Nanobody recognition of a bacterial DZANK-type domain

The site on this bacterial DZANK-type domain-containing protein posed a problem of covering oily side chains while satisfying the polar backbone between them. It was built largely from loops, with aromatic and aliphatic groups lying beside cysteines and exposed peptide bonds.

Target sequence: MNHMKRYALCPVCNFFVPAESEEQFCPICGAKLIRECLHCGKPITNPYDRFCPFCGEPYRKKHSRGKSKGKNL

Starting nanobody sequence: QVQLQESGGGLVAAGGSLRLSCAASGNIFSVDAMGWYRQAPGKERELVASILRDGEIEYADSVKGRFTISRDNAKNTVYLAMASLKPEDTAVYYCAAVRLRRTPRPGFYDGYTIYWGQGTQVTVSS

Predicted complex (target, then binder):
Amino acid sequence: MNHMKRYALCPVCNFFVPAESEEQFCPICGAKLIRECLHCGKPITNPYDRFCPFCGEPYRKKHSRGKSKGKNL
Amino acid sequence: QVQLQESGGGLVAAGGSLRLSCAASGNIFSVDAMGWYRQAPGKERELVASILRDGEIEYADSVKGRFTISRDNAKNTVYLAMASLKPEDTAVYYCAAVRLRRTPRPGFYDGYTIYWGQGTQVTVSS
């Protein structure tokens, strides 16, 4: 059986690390990393996905131009 | 590999201004972003402002509109202009230089190395 990897990703930009990493915040934008879909709670298994494959909600939101970036999602 | 020298911290009254400077030297061509973090007593170190190699800028919500990051590429120096300072801005401010690890998928990053300055104290009296 193939081992399914899990990830922590930035919900603002394209940064990610393995879920086992101790990283709490994105080093680019400061947003709190997510390890699960914020809508359905399923673990993140492909950090390149735009949408959670279980519920369809996006992992990442566009960051606002001309506004402060998101902090704590 | 990258050395950072900070200056400009100090004591200032609420509503006042300070300008921090951070000069980078060493292997600077590998640096993808520079910025400022801060750590208040009893709190985690947090991003305040960053500027990427391509000029994109990010600010923490708590400082937007009051702080301005800028870069002088000829001097490899990043500045943080702090205005309308509040007592809650009191912290040690750290300059940081960040090198990002690229993935095979362009535009994605799966790691980083961060180089820290020694820190400079900013104290805002009420």

All structures and binding effects described here were computed, and none was measured. Numbering runs sequentially along each chain and follows no antibody scheme.

In the starting model, the nanobody's third binding loop, CDR3, lay across target Asn14, Phe15, Phe16 and Tyr48, while CDR2 and the framework met target Pro27 to Gly30. Each variant was made from the best design so far, called the template, and compared with it.

1. Binder Gly111, in CDR3, grazed target Phe15 and Phe16 and was mutated to Ser. The variant was predicted to bind more weakly and was set aside. No reliable pose emerged, but the loop may have needed glycine's small size or backbone freedom.

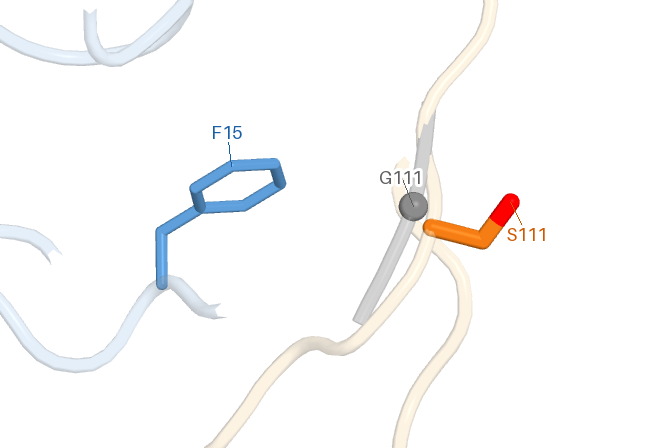
Gly111 to Ser beside target Phe15, with the old side chain gray, the new one orange and target residues blue, as in all the close-ups. Here and below, any dashes link polar atoms that lie close in one sampled model; the text counts only contacts that most of the models share.

2. Two binder mutations came together: Tyr59 to Trp in CDR2 and Leu100 to Trp in CDR3. Tyr59 had no consistent target contact, whereas Leu100 rested against target Ile28. The modelled interaction got weaker, and no dependable pose was found. An indole might have crowded Ile28, although either mutation could have been responsible.

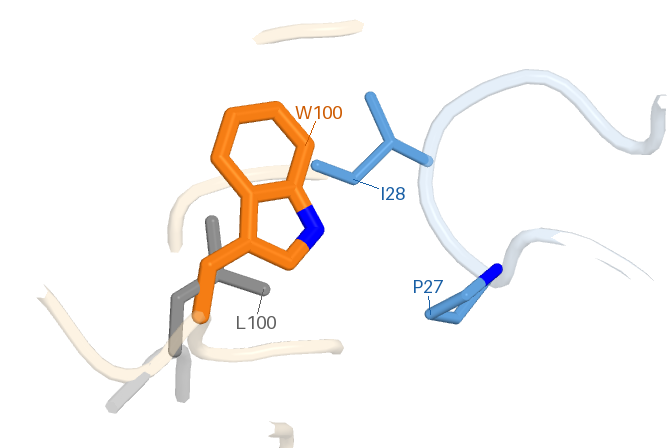
Leu100 to Trp near target Pro27 and Ile28.

3. Binder Tyr112 to Lys replaced a CDR3 ring that lay against target Phe15, Glu23 and Pro27 and hydrogen-bonded to Glu23. Weaker binding was predicted, with the pose left uncertain. Lysine could in principle pair with the glutamate, but its flexible chain was probably a poor substitute for a broad ring.

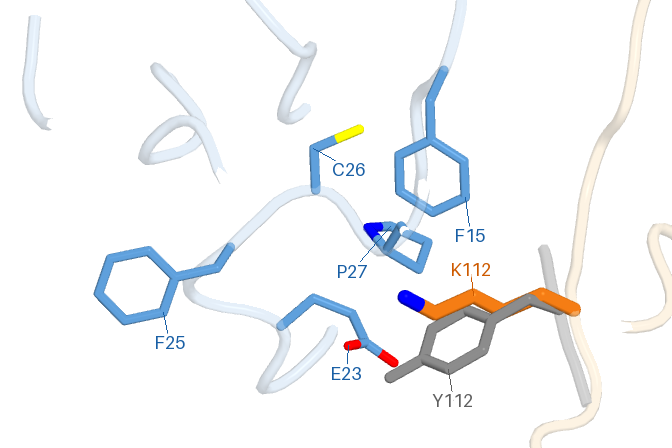
Tyr112 to Lys, laid onto the earlier pose, with target Phe15, Glu23, Phe25, Cys26 and Pro27.

4. Binder Phe108, which nestled against target Asn14, Phe16 and Tyr48 from CDR3, became Val. This variant was predicted to bind more weakly and had no well-defined placement. A short, branched side chain presumably could not span the same aromatic surface.

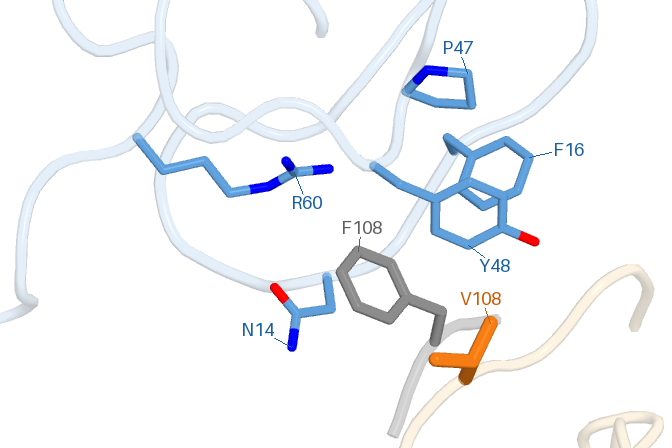
Phe108 to Val, laid onto the earlier pose, with target Asn14, Phe16, Pro47, Tyr48 and Arg60.

5. Binder Tyr109 to Trp was combined with Asp110 to Val. Tyr109 touched target Ile28 and made backbone-to-backbone hydrogen bonds with Asn14 and Phe16, while Asp110 leaned on Phe16. The modelled interaction weakened, and no trustworthy pose remained. Changing both neighbours may have disturbed the backbone pairing, but their effects could not be separated.

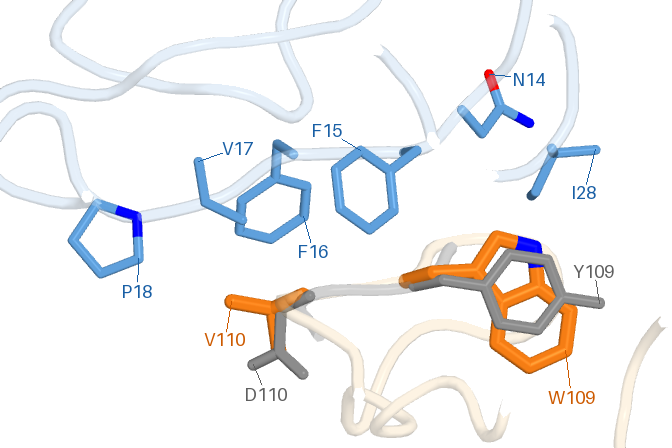
Tyr109 to Trp and Asp110 to Val near target Asn14 to Pro18 and Ile28.

6. Binder Gly107, whose backbone hydrogen-bonded to target Asn14, was mutated to Leu. The prediction was for weaker binding, without a settled pose. Glycine reaches backbone angles that other residues resist, so a side chain may have distorted this part of CDR3.

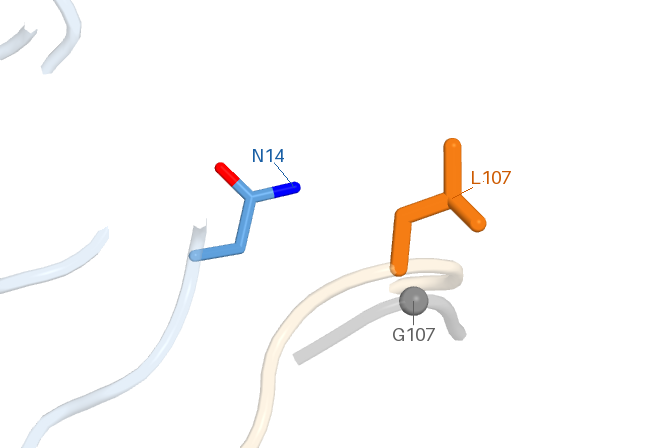
Gly107 to Leu beside target Asn14.

7. Binder Leu100 to Phe and Phe108 to Leu exchanged an aliphatic and an aromatic group. The old residues had touched target Ile28 and the Asn14, Phe16 and Tyr48 patch, respectively. The variant was predicted to bind more weakly and could not be placed reliably. Neither mutation was isolated, though the result agreed with variant 4 in suggesting that position 108 suited a ring.

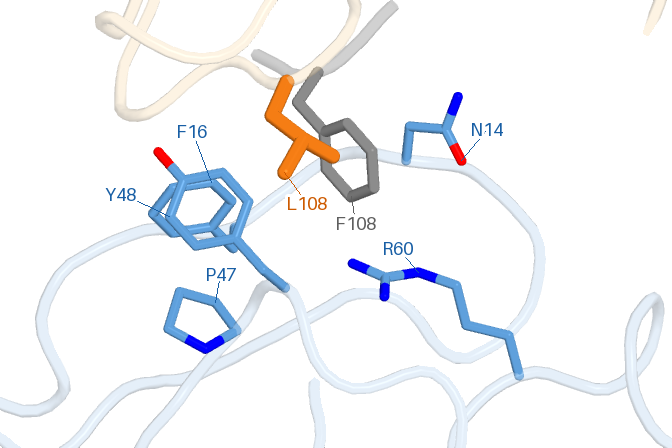
Phe108 to Leu among target Asn14, Phe16, Pro47, Tyr48 and Arg60.

8. Binder Tyr59, with no consistent target contact, was mutated to Gly. The modelled interaction got stronger, and this variant became the template. The pose shifted, yet Gly59 made no lasting contact either, so direct contacts did not explain the gain. Removing the ring may have let CDR2 settle differently.

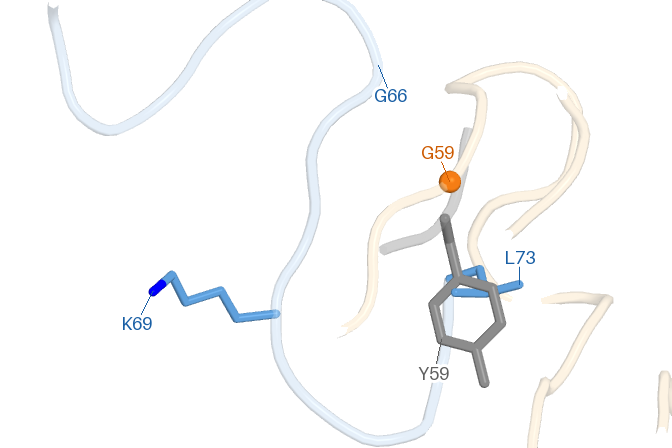
Tyr59 to Gly with target Gly66, Lys69 and Leu73.

9. Binder Glu58, a CDR2 residue lying against target Cys29, became Tyr. The variant was predicted to bind far more tightly and took over as the template. Tyr58 kept the Cys29 contact and also reached target Ile28 and His63, although binder Tyr109 lost a contact with target Phe15. A neutral ring probably covered this largely nonpolar patch better than a carboxylate, which is costly to remove from water.

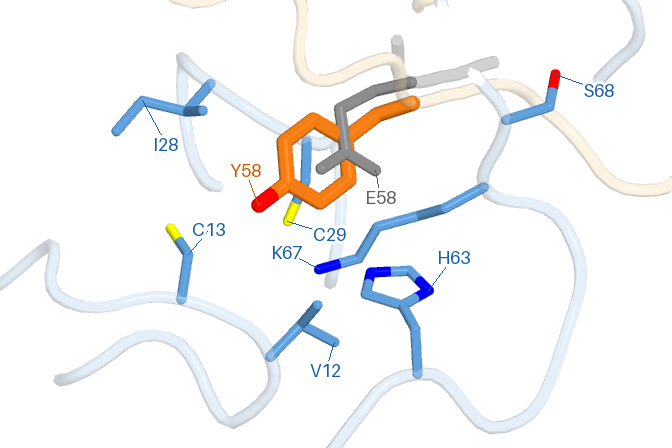
Glu58 to Tyr with target Val12, Cys13, Ile28, Cys29, His63, Lys67 and Ser68.

10. Binder Ile51 to Ser, in CDR2, accompanied Thr103 to Phe, in CDR3. Ile51 had no regular target contact, while Thr103 touched target Phe16 and Tyr48 and hydrogen-bonded to the latter. Much weaker binding was predicted, and no credible pose was obtained. Phenylalanine lacked the threonine's hydroxyl, and serine may have loosened the nanobody's own core; either could have contributed.

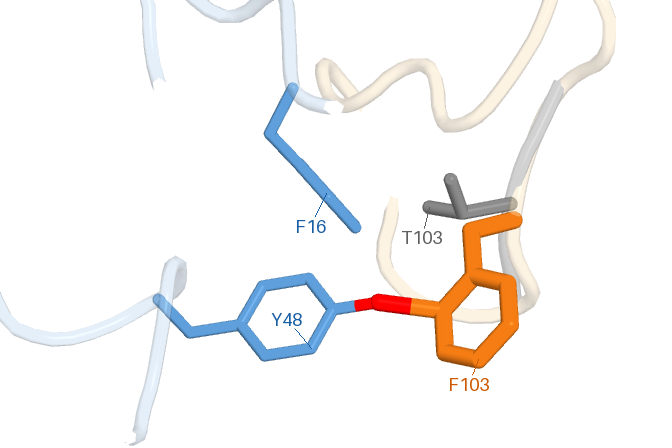
Thr103 to Phe beside target Phe16 and Tyr48.

11. Binder Tyr109, still resting on target Ile28 and paired with the backbone of Asn14 and Phe16, was mutated to Leu. The modelled interaction became far weaker, with no reliable pose. Hydrophobic character alone was apparently not enough, perhaps because leucine lacked the ring's reach and flat shape.

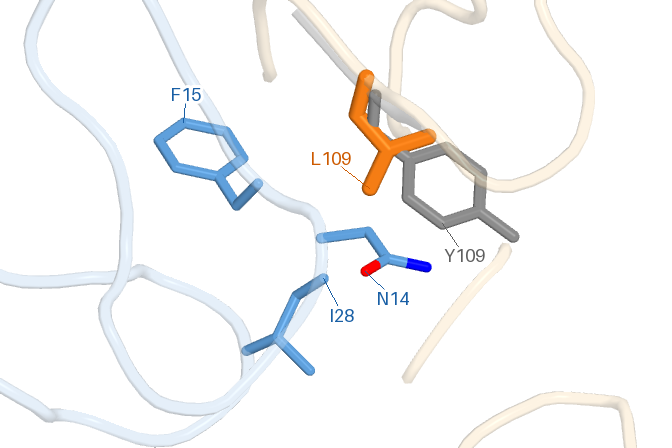
Tyr109 to Leu near target Asn14, Phe15 and Ile28.

12. Binder Arg105 to Thr and Gly107 to Glu altered CDR3 residues that had, respectively, lain along target Tyr48 and hydrogen-bonded through the backbone to target Asn14. The variant was predicted to bind more weakly. In a shifted pose, Thr105 only brushed Tyr48, and the Glu107 backbone bonded to target Tyr7 instead of Asn14. Binder Ala33 and Val98 gained contact with target Ile28, and Leu100 with Phe15. However, binder Leu47 left target Gly30, Tyr58 left Ile28, and Thr68 lost a hydrogen bond to Asn72. The new contacts apparently did not repay the losses, which could not be assigned to one mutation.

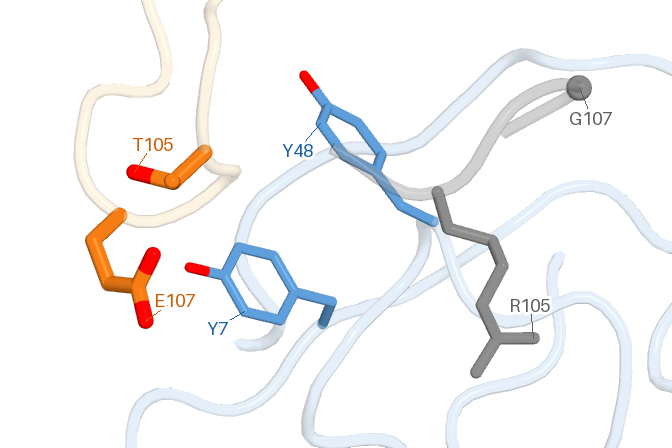
Gly107 to Glu and Arg105 to Thr, with the old binder laid onto the new pose, near target Tyr7 and Tyr48.

13. Binder Tyr109 to His put a smaller, more polar ring where tyrosine had met target Ile28 and paired with Asn14 and Phe16. Predicted binding was much weaker. The backbone hydrogen bonds survived but the Ile28 contact did not, suggesting that backbone pairing needed the support of side-chain packing.

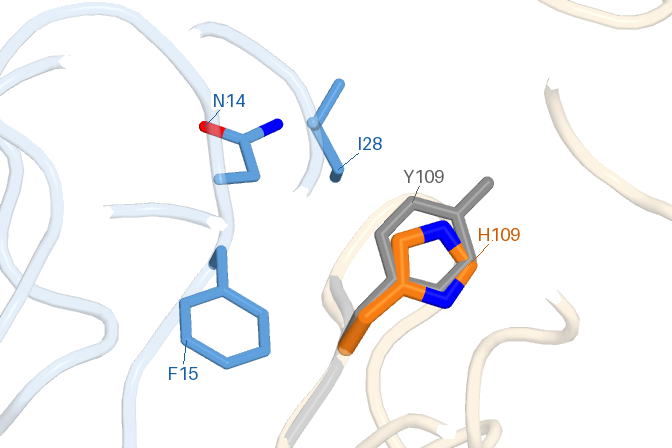
Tyr109 to His near target Asn14, Phe15 and Ile28.

14. Binder Leu100 to Val and Tyr109 to Trp changed two residues that both touched target Ile28. The modelled interaction got weaker. Val100 still met Ile28, while Trp109 kept that contact and the backbone bonds and added target Cys13 and Phe15. These contacts did not explain the decline. Its smaller size than in variants 11 and 13 hinted that a large ring was better tolerated at position 109.

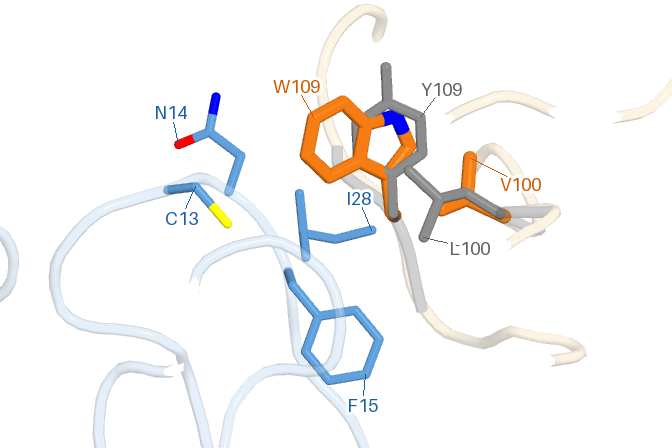
Tyr109 to Trp and Leu100 to Val with target Cys13, Asn14, Phe15 and Ile28.

15. Binder Tyr109 to Gln exchanged the ring on target Ile28 for a flexible amide. The variant was predicted to bind far more weakly. Like histidine, glutamine preserved the backbone bonds to Asn14 and Phe16 but lost Ile28, again pointing to a need for broad nonpolar contact.

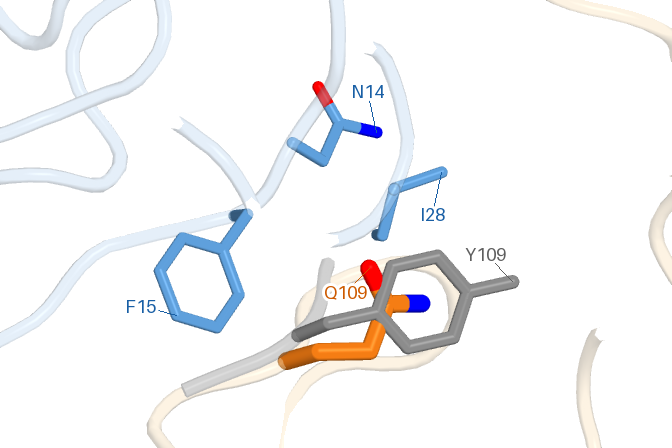
Tyr109 to Gln near target Asn14, Phe15 and Ile28.

16. Binder Ala33 to Val, in CDR1, was paired with Gly55 to Pro, in CDR2. Ala33 had no stable target contact, and Gly55 grazed target Ser68. Tighter binding was predicted, and both mutations were kept. Val33 lightly touched target Pro27 and Ile28, while Pro55 made no persistent contact. Valine may have filled a small gap and proline may have stiffened its loop, but neither was tested alone.

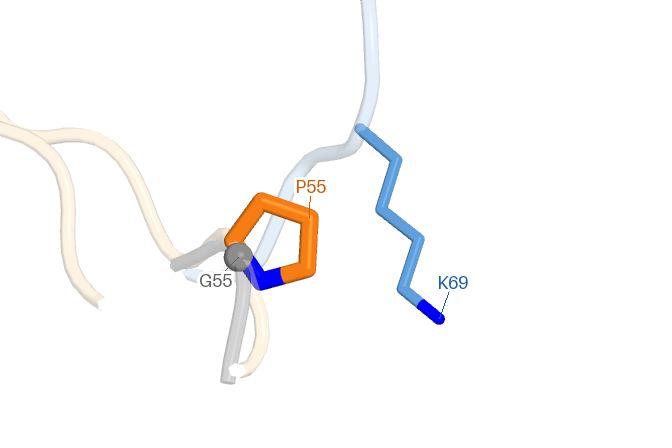
Gly55 to Pro near target Lys69.

Variant 16 was the best design overall, carrying Ala33 to Val, Gly55 to Pro, Glu58 to Tyr and Tyr59 to Gly. It was predicted to bind far more tightly than the starting nanobody, with a confidently modelled interface.

Final nanobody sequence: QVQLQESGGGLVAAGGSLRLSCAASGNIFSVDVMGWYRQAPGKERELVASILRDPEIYGADSVKGRFTISRDNAKNTVYLAMASLKPEDTAVYYCAAVRLRRTPRPGFYDGYTIYWGQGTQVTVSS

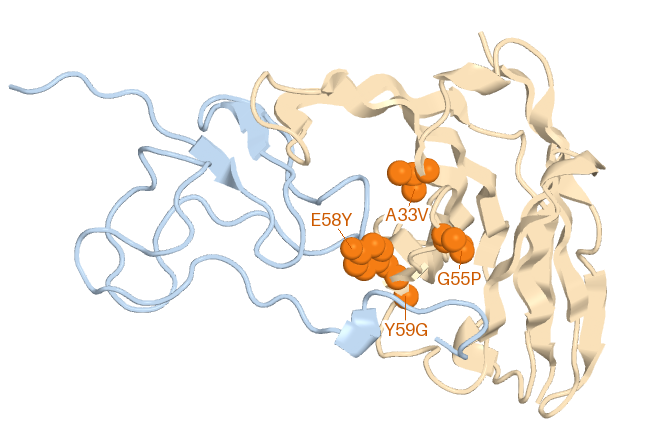
The final complex, with the target pale blue, the binder pale orange and side chains that differ from the start as orange spheres.

Overall, the predictions favored nonpolar cover for target Ile28 and Cys29, supplied by binder Leu47, Leu52, Tyr58, Leu100 and Tyr109, with Ser50 hydrogen-bonding to the Ile28 backbone. Tyrosine in place of glutamate at position 58 gave the largest predicted gain. The final model also placed the target's terminal Leu73 against binder Ala49, Ile57, Lys64, Gly65 and Ile69, though none of these was varied.

In CDR3, the predictions favored the original arrangement: Phe108 against target Phe16 and Tyr48, Tyr109 joining backbone pairing to Ile28 packing, and Tyr112 meeting Phe15, Glu23 and Pro27. Thr103 and Arg105 added contact with Tyr48, though they were changed only alongside other residues. The changes to avoid, on these predictions, were smaller or nonaromatic replacements for the three rings and side chains at Gly107 or Gly111. The room for improvement lay in and around CDR2, where glycine was favored over tyrosine at position 59.